# Nanobody design against ribosomal protein uS8

The target is small ribosomal subunit protein uS8 from Archaeoglobus fulgidus: MSVDTLSNAMIAIKNAEMVGEKKCEIKPASKLIGNVLKVMKDYGYIKGFEYVENHRGGKFIVELSGNINDCGAIRPRFSSSVTEYEMYEKRYLPARDFGILIVSTTKGVMSQKDARKQRLGGVLLAYVY

The starting nanobody, numbered sequentially rather than by an antibody scheme: QVQLVESGGGLVQAGGSLRLSCAASRRLSSFKSVAWFRQAPGKEREFVAKINIAGGTTTYGDSVKGRFTISRDKGKNTVYLQMDSLKPEDTAVYYCAAFLPLNKRRPGEPKFYWGQGTQVTVSS

This is the structural model for those sequences.
């Protein structure tokens, strides 16, 4: 069975937002998922999240605010140079400066806006707007 | 379907104020969010402000934070953009857009609808 826990996490958030739920549970937790959630929180797409140890891989409880129009994991995980971010922004986001791409860089998981400022390429993980 | 009509644009001196209105053909409660975008000549369209309809949460583009305020009328199908401390670089056509909840879209319906735009010109 193919298991992409980030893709499953993003689907869970999207589905919960679609029906207007206030909370979303993500199992299992991972450092990657936590890093993605941190970026989403910093940009105001979620109110916050909490790690809960359950001794079965942990879980996140995500507090939703209705601030997401759409989100998802990017598959495959394309590598992008700084100059290529614009192409992916146009593909996944509806307008300039609306929404973010979340990328894994050598300096950590961050938005493509922050990665561009730091002149870092990276691996595309997710989009949200 | 959904029609959005912007109004309130015009010519204003730098430092001045304008209020834009976006009137929708549906109740605002039928939308997930409403946003303002702008496009200056020769530039791509950029995000200005968004309001989430259910919770009232607002977000702003970096270039307008602290100067622009998005709000909604409680009793009408109208979203406003109050623009204060206007600068010549705010000159653009301003568009509103309304986003449908994903579970409320009809087959073939776009994720969001755009208005026709209203011109704002800020002179120095």
């Amino acid at each position: 069975m193919s298991v992409d826990t980030l893709s499953n996490a993003m689907i869970a958030i999207k589905n919960a937002e679609m029906v207007g739920e206030k909370k979303c549970e993500i199992k299992p937790a991972s450092k990657l998922i936590g890093n993605v959630l941190k970026v989403m929180k910093d940009y105001g797409y979620i109110k916050g999240f909490e790690y809960v140890e359950n001794h079965r891989g942990g879980k996140f409880i995500v507090e939703l605010s209705g601030n997401i129009n759409d989100c998802g994991a990017i598959r495959p995980r394309f590598s992008s140079s700084v100059t290529e971010y614009e192409m992916y922004e146009k593909r996944y986001l509806p307008a300039r400066d609306f929404g973010i791409l979340i990328v894994s860089t050598t300096k950590g998981v961050m938005s493509q806006k922050d990665a561009r400022k730091q002149r870092l390429g990276g691996v595309l993980l997710a989009y949200v707007y | 379907q959904v029609q959005l009509v912007e109004s309130g644009g015009g010519l204003v001196q730098a430092g001045g104020s304008l209020r834009l209105s976006c009137a929708a053909s549906r109740r605002l409660s039928s939308f997930k969010s409403v946003a303002w975008f702008r496009q200056a000549p020769g530039k791509e369209r950029e995000f200005v402000a968004k309001i989430n309809i259910a919770g009232g949460t607002t977000t702003y583009g970096d270039s307008v934070k602290g100067r622009f305020t998005i709000s909604r009328d409680k009793g009408k199908n109208t979203v406003y953009l109050q623009m204060d401390s206007l600068k010549p670089e705010d000159t653009a056509v301003y568009y509103c857009a309304a986003f449908l909840p994903l579970n409320k879209r009809r087959p073939g319906e776009p994720k969001f609808y755009w208005g026709q735009g209203t011109q704002v010109t800020v002179s120095s």

All structures and outcomes here are computed predictions, and none has been tested experimentally.

## Contacts across the three CDRs

With Leu102Ile introduced into CDR3, the binder's predicted affinity holds steady. Leucine packs against target Lys14 and Met18, while isoleucine, which branches nearer the backbone, reaches only Met18. Binder Asn103 loses its hydrogen bond to the Met18 backbone, and CDR2 stops packing on target Asn67. These losses leave the tie unexplained, and the starting design remains the incumbent.

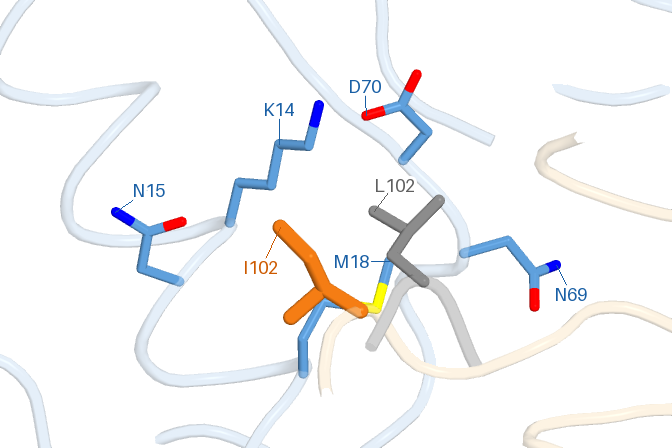
Leu102Ile beside target Lys14, Asn15, Met18, Asn69 and Asp70, with the old side chain gray, the new one orange and target residues blue. Here and below, any dashes link polar atoms that lie close in one sampled model; a bond that most other predictions lack is treated as absent in the text.

Ser33Leu+Lys50Gln+Asn103Leu disfavors predicted binding and is dropped. In the incumbent, Ser33 in CDR1 hydrogen-bonds to target Asn69, Lys50 in CDR2 to the Asn67 backbone, and Asn103 in CDR3 to the Met18 backbone. Leucine side chains cannot form such bonds, but the variant has no reliable modelled placement, and no single substitution can be blamed.

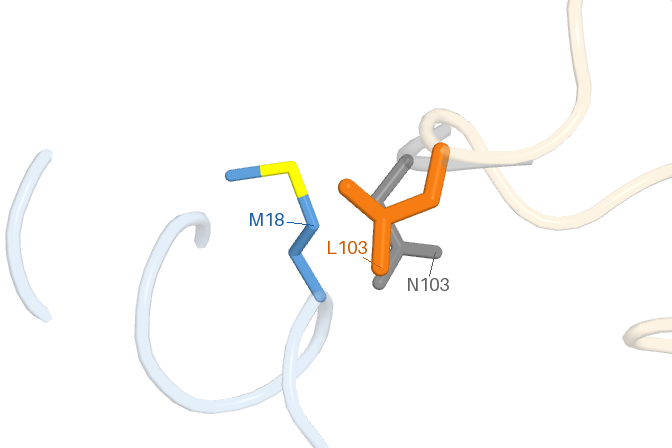
Asn103Leu near target Met18, with the variant superimposed on the earlier design's pose.

The call for Ser33Thr is that predicted binding is sharply up, making it the new incumbent. Threonine keeps the hydrogen bond to target Asn69, and binder Glu46 no longer sits near the like charge of target Asp97. The added methyl may hold the hydroxyl in a useful orientation, though the contacts hardly account for so large a gain.

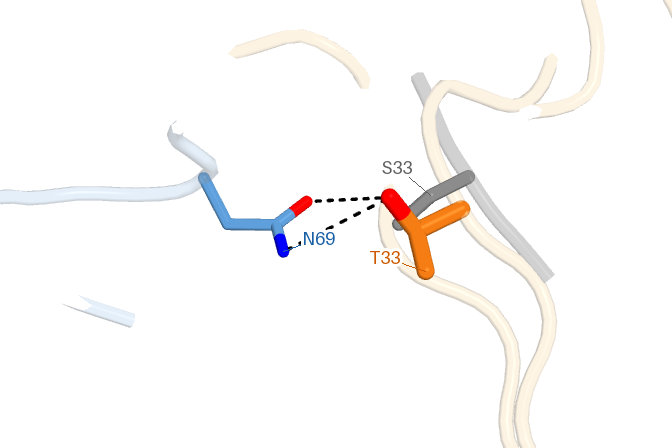
Ser33Thr beside target Asn69.

With Lys50Tyr, binding is expected to decrease relative to the incumbent. Both side chains pack on target Phe98, so the ring adds no new partner. This CDR2 site may prefer a flexible, positively charged residue, but the contacts do not settle it.

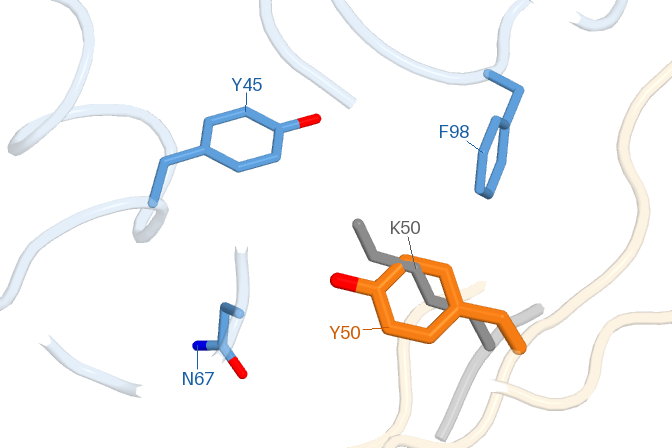
Lys50Tyr among target Tyr45, Asn67 and Phe98.

Thr33Tyr+Asn52Ala+Asn103Ile lowers predicted affinity. Tyr33 still hydrogen-bonds to target Asn69 and adds packing on it and Phe98. However, Ala52 in CDR2 gives up bonds to target Gly66 and Asn67, and Ile103 trades Met18 for Val19. The binder shifts, gaining framework contacts with target Arg96 but breaking the salt bridge between its Lys32 and target Glu17. The new packing apparently cannot replace the lost polar contacts.

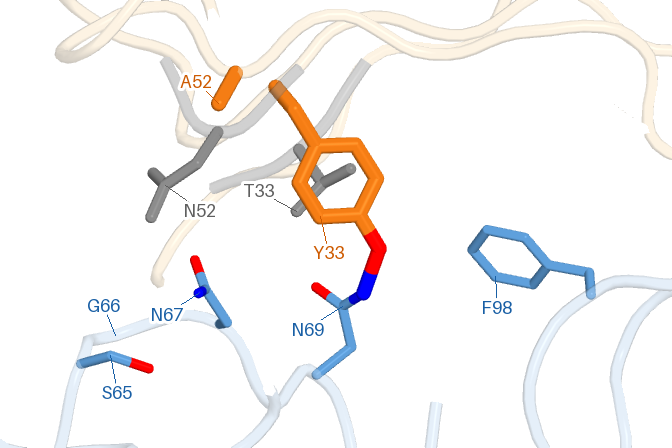
Thr33Tyr+Asn52Ala beside target Ser65, Gly66, Asn67, Asn69 and Phe98.

With Thr33Ile+Phe99Thr+Leu102Arg, predicted affinity falls steeply, and no dependable binding arrangement emerges. In the incumbent, Phe99 in CDR3 lies against target Asn69, Pro94, Phe98 and Tyr129, and Leu102 against Lys14, Met18, Asn69 and Asp70. Shrinking the first, charging the second and removing the hydroxyl at position 33 could each contribute.

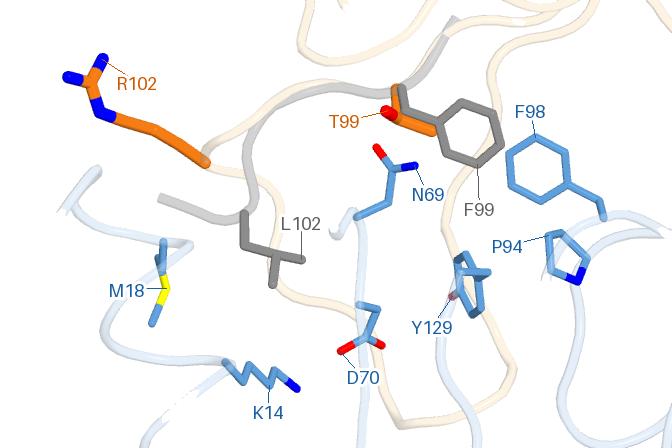
Leu102Arg+Phe99Thr, superimposed on the earlier pose, with target Lys14, Met18, Asn69, Asp70, Pro94, Phe98 and Tyr129.

## Binder position 32 and target Glu17

Lys32Leu in CDR1 disfavors predicted binding. Lysine forms a salt bridge with target Glu17, on a helix, and a hydrogen bond to the backbone of Ile68, in a loop. Leucine can do neither and instead rests against target Gly66, Asn67 and Asn69, a polar surface that probably offers it little reward.

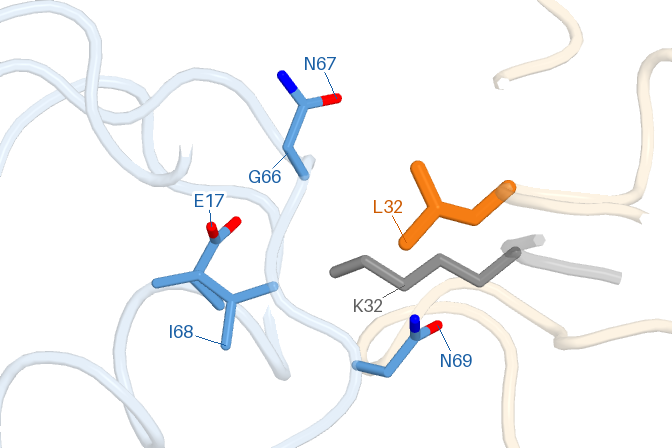
Lys32Leu with target Glu17 and Gly66 through Asn69.

For Lys32Tyr+Lys111Thr, predicted binding is far down. Tyr32 reaches both of lysine's partners, but a neutral hydrogen bond to target Glu17 replaces the salt bridge. Position 111 in CDR3 only grazes target Tyr129 before and after, and binder Glu46 again approaches target Asp97. Removing two positive charges may be costly, though their effects cannot be separated.

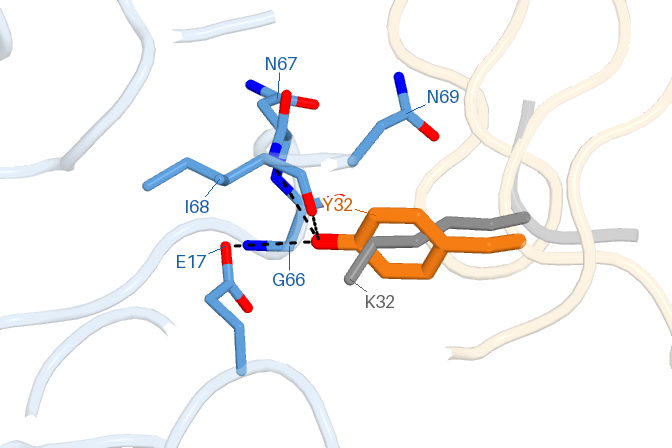
Lys32Tyr with target Glu17 and Gly66 through Asn69.

Under Lys32Arg, binding is expected to weaken relative to the incumbent. Arginine keeps the salt bridge to target Glu17 and the bond to Ile68, and adds hydrogen bonds to the Glu17 and Gly66 backbones. The contacts do not explain the decline, but charge alone is evidently insufficient. Lysine's compact tip may fit better than a broad guanidinium group.

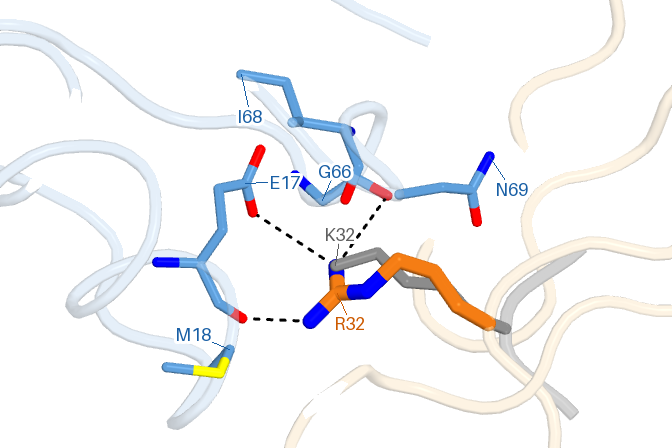
Lys32Arg with target Glu17, Met18, Gly66, Ile68 and Asn69.

Lys32His lowers predicted affinity. Histidine hydrogen-bonds to target Asn69 and to the Gly66 and Ile68 backbones, but it is shorter than lysine, mostly uncharged, and loses Glu17. Taken together, these variants suggest that the site needs both lysine's charge and its shape, and the incumbent keeps Lys32.

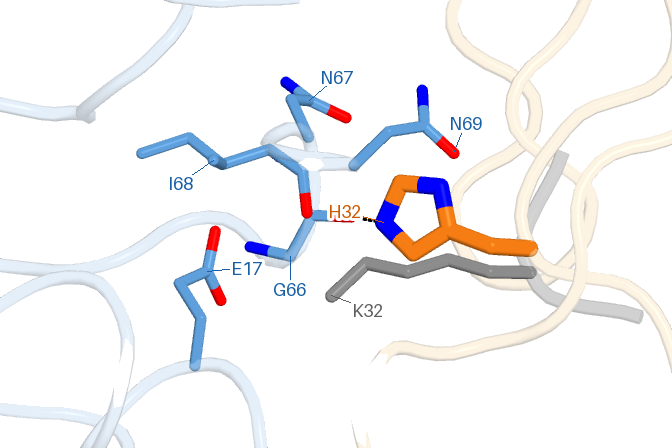
Lys32His with target Glu17 and Gly66 through Asn69.

## The target's Asn67 loop and Met18 patch

With Asn52His+Leu102Ile introduced, predicted affinity falls. Like asparagine, His52 hydrogen-bonds to target Gly66 and Asn67, and it also packs against them. Ile102 keeps target Lys14 and Met18 but loses Asn69 and Asp70. The earlier tie for Leu102Ile casts some suspicion on histidine, but that comparison preceded Ser33Thr, so the cause remains open.

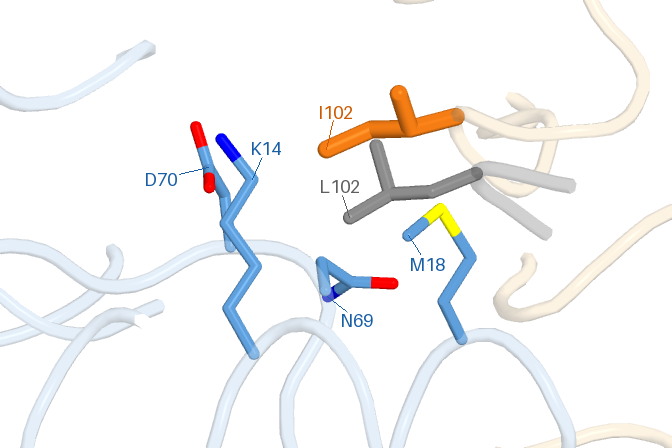
Leu102Ile with target Lys14, Met18, Asn69 and Asp70.

Thr33Ala+Thr57Val+Leu102Pro strongly disfavors predicted binding. Ala33 cannot hydrogen-bond to target Asn69, and Pro102 retains only Met18 among leucine's partners. Position 57 in CDR2 merely brushes target Asn67 as either threonine or valine. The losses at 33 and 102 are therefore the likelier causes.

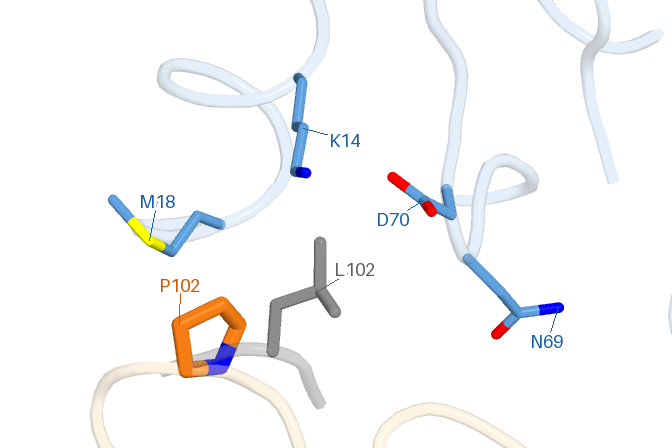
Leu102Pro with target Lys14, Met18, Asn69 and Asp70.

For Lys50Arg+Thr57Phe, predicted binding is up, and the pair joins Thr33 in the incumbent. Arg50 still packs on target Phe98 and adds a hydrogen bond to the Asn67 backbone. Phe57 spreads over target Tyr43, Gly44, Tyr45 and Asn67, a partly aromatic surface that threonine left almost unused. Either substitution, or both, could supply the gain.

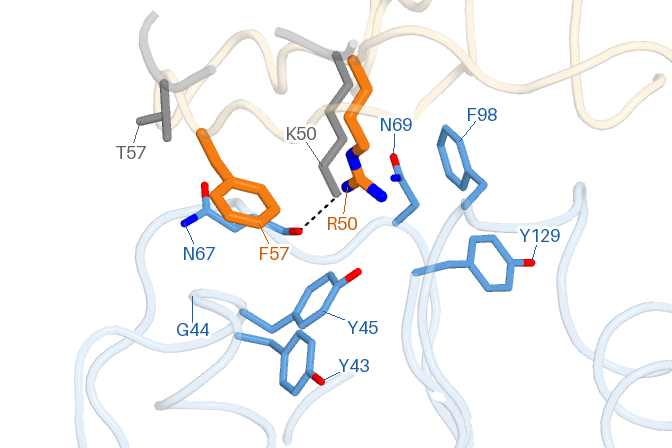
Lys50Arg+Thr57Phe with target Tyr43, Gly44, Tyr45, Asn67, Asn69, Phe98 and Tyr129.

With Lys32Val+Gly55Ser+Asn103Trp, binding is expected to drop far below the incumbent's. Ser55 in CDR2 gains a hydrogen bond to target Asn67. Val32, however, loses target Glu17 and Ile68, while Trp103 packs on Met18 without asparagine's backbone bond. Losing Lys32 is a plausible cause given the earlier single substitutions, although it is not isolated here.

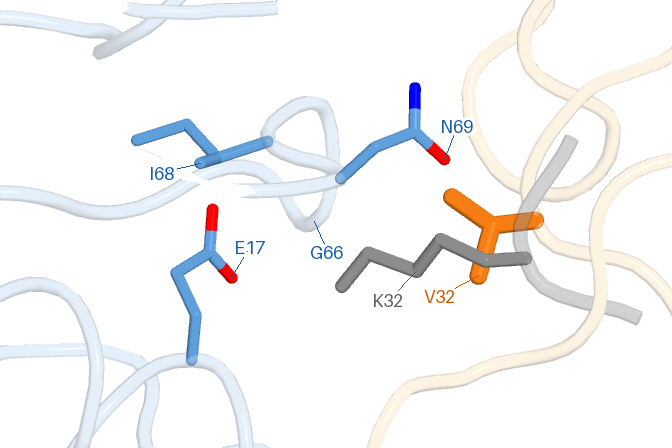
Lys32Val with target Glu17, Gly66, Ile68 and Asn69.

Leu102Pro on its own lowers predicted affinity. Leucine's packing on target Lys14, Met18 and Asp70 gives way to a glancing contact with Asn69. Proline probably lacks the reach to cover this patch, and its restricted backbone may also reshape CDR3.

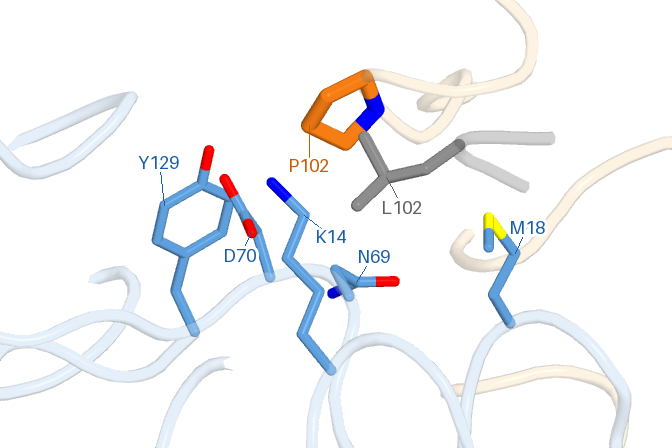
Leu102Pro with target Lys14, Met18, Asn69, Asp70 and Tyr129.

## Around target Asn69 and Phe98

With Gly55Ser+Phe99Met+Lys104Gln introduced, predicted affinity rises greatly, and all three substitutions enter the incumbent. Ser55 hydrogen-bonds to target Asn67, which glycine scarcely reached. Met99 packs on target Asn69 and Tyr129 as phenylalanine did, perhaps fitting more easily because it is flexible. Position 104 in CDR3 has no persistent target contact either way. Elsewhere, binder Lys32 gains a bond to the target's Gly66 backbone, Asp62 a bond to target Asp97, and Lys111 packing on target Pro94. The credit belongs to the set.

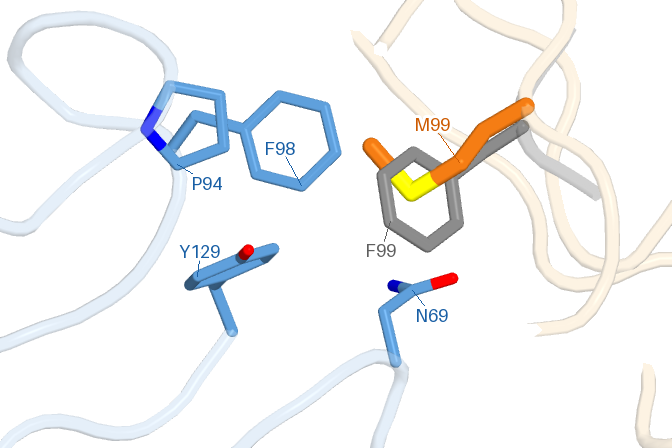
Phe99Met with target Asn69, Pro94, Phe98 and Tyr129.

Lys32Tyr+Phe112Val strongly disfavors predicted binding. Tyr32 keeps the bond to target Ile68 but loses Glu17 and Gly66. Val112 in CDR3 still meets target Pro94 and Phe98, with a smaller side chain. The binder shifts, and its framework residues Phe37, Glu44 and Phe47 lose target Ala95, Lys90 and Phe98, respectively. Weakening two separate anchors may unsettle the whole interface.

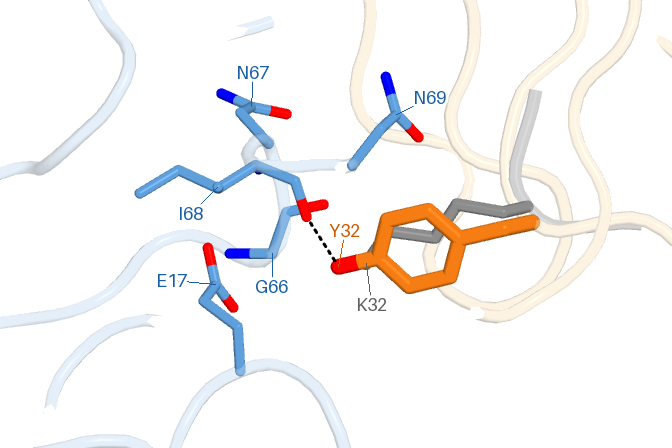
Lys32Tyr with target Glu17 and Gly66 through Asn69.

The call for Lys32Ile+Arg50Tyr+Asn52Ser is that predicted binding is sharply down. Ile32 retains only packing on target Asn69, and the shorter Ser52 loses asparagine's bonds to the Gly66 and Asn67 backbones. Tyr50 stays on target Phe98 and adds a hydrogen bond to Tyr45, which apparently cannot offset those losses. The incumbent stands.

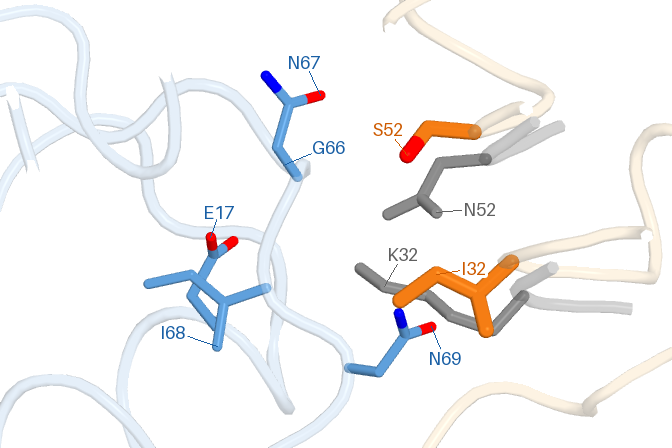
Lys32Ile+Asn52Ser with target Glu17 and Gly66 through Asn69.

## What uS8 wants from a binder

The best design carries Ser33Thr+Lys50Arg+Gly55Ser+Thr57Phe+Phe99Met+Lys104Gln. It has a confidently modelled interface and is predicted to bind far better than the starting nanobody.

Its sequence is: QVQLVESGGGLVQAGGSLRLSCAASRRLSSFKTVAWFRQAPGKEREFVARINIASGFTTYGDSVKGRFTISRDKGKNTVYLQMDSLKPEDTAVYYCAAMLPLNQRRPGEPKFYWGQGTQVTVSS

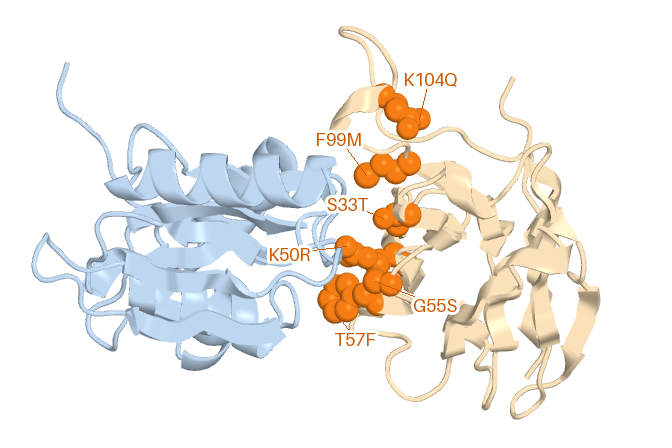
The final complex, with the target pale blue, the binder pale orange and side chains that differ from the start shown as orange spheres.

The predictions favor precise polar contacts along the target's Gly66 to Asn69 stretch. The clearest preferences are lysine at binder position 32, linking this backbone to target Glu17, and threonine at 33, hydrogen-bonded to Asn69. Binder Asn52 and Ser55 add short hydrogen-bonding side chains facing Gly66 and Asn67, although neither was tested alone.

Around these, the predictions favor hydrophobic cover: an aromatic ring at binder position 57 over target Gly44 and Tyr45, methionine at 99 against Asn69 and Tyr129, and leucine at 102 on Lys14 and Met18. Binder Phe37, Phe47, Phe112 and the long chain of Arg50 surround target Phe98. Support for Arg50, Phe57 and Met99 comes only from combined substitutions.

The predictions argue against replacing Lys32, even with arginine, and against tyrosine at 50 or proline at 102. They also disfavor combinations that exchange hydrogen bonds for nonpolar bulk, since extra packing repeatedly accompanies weaker predicted binding when the polar anchors are lost.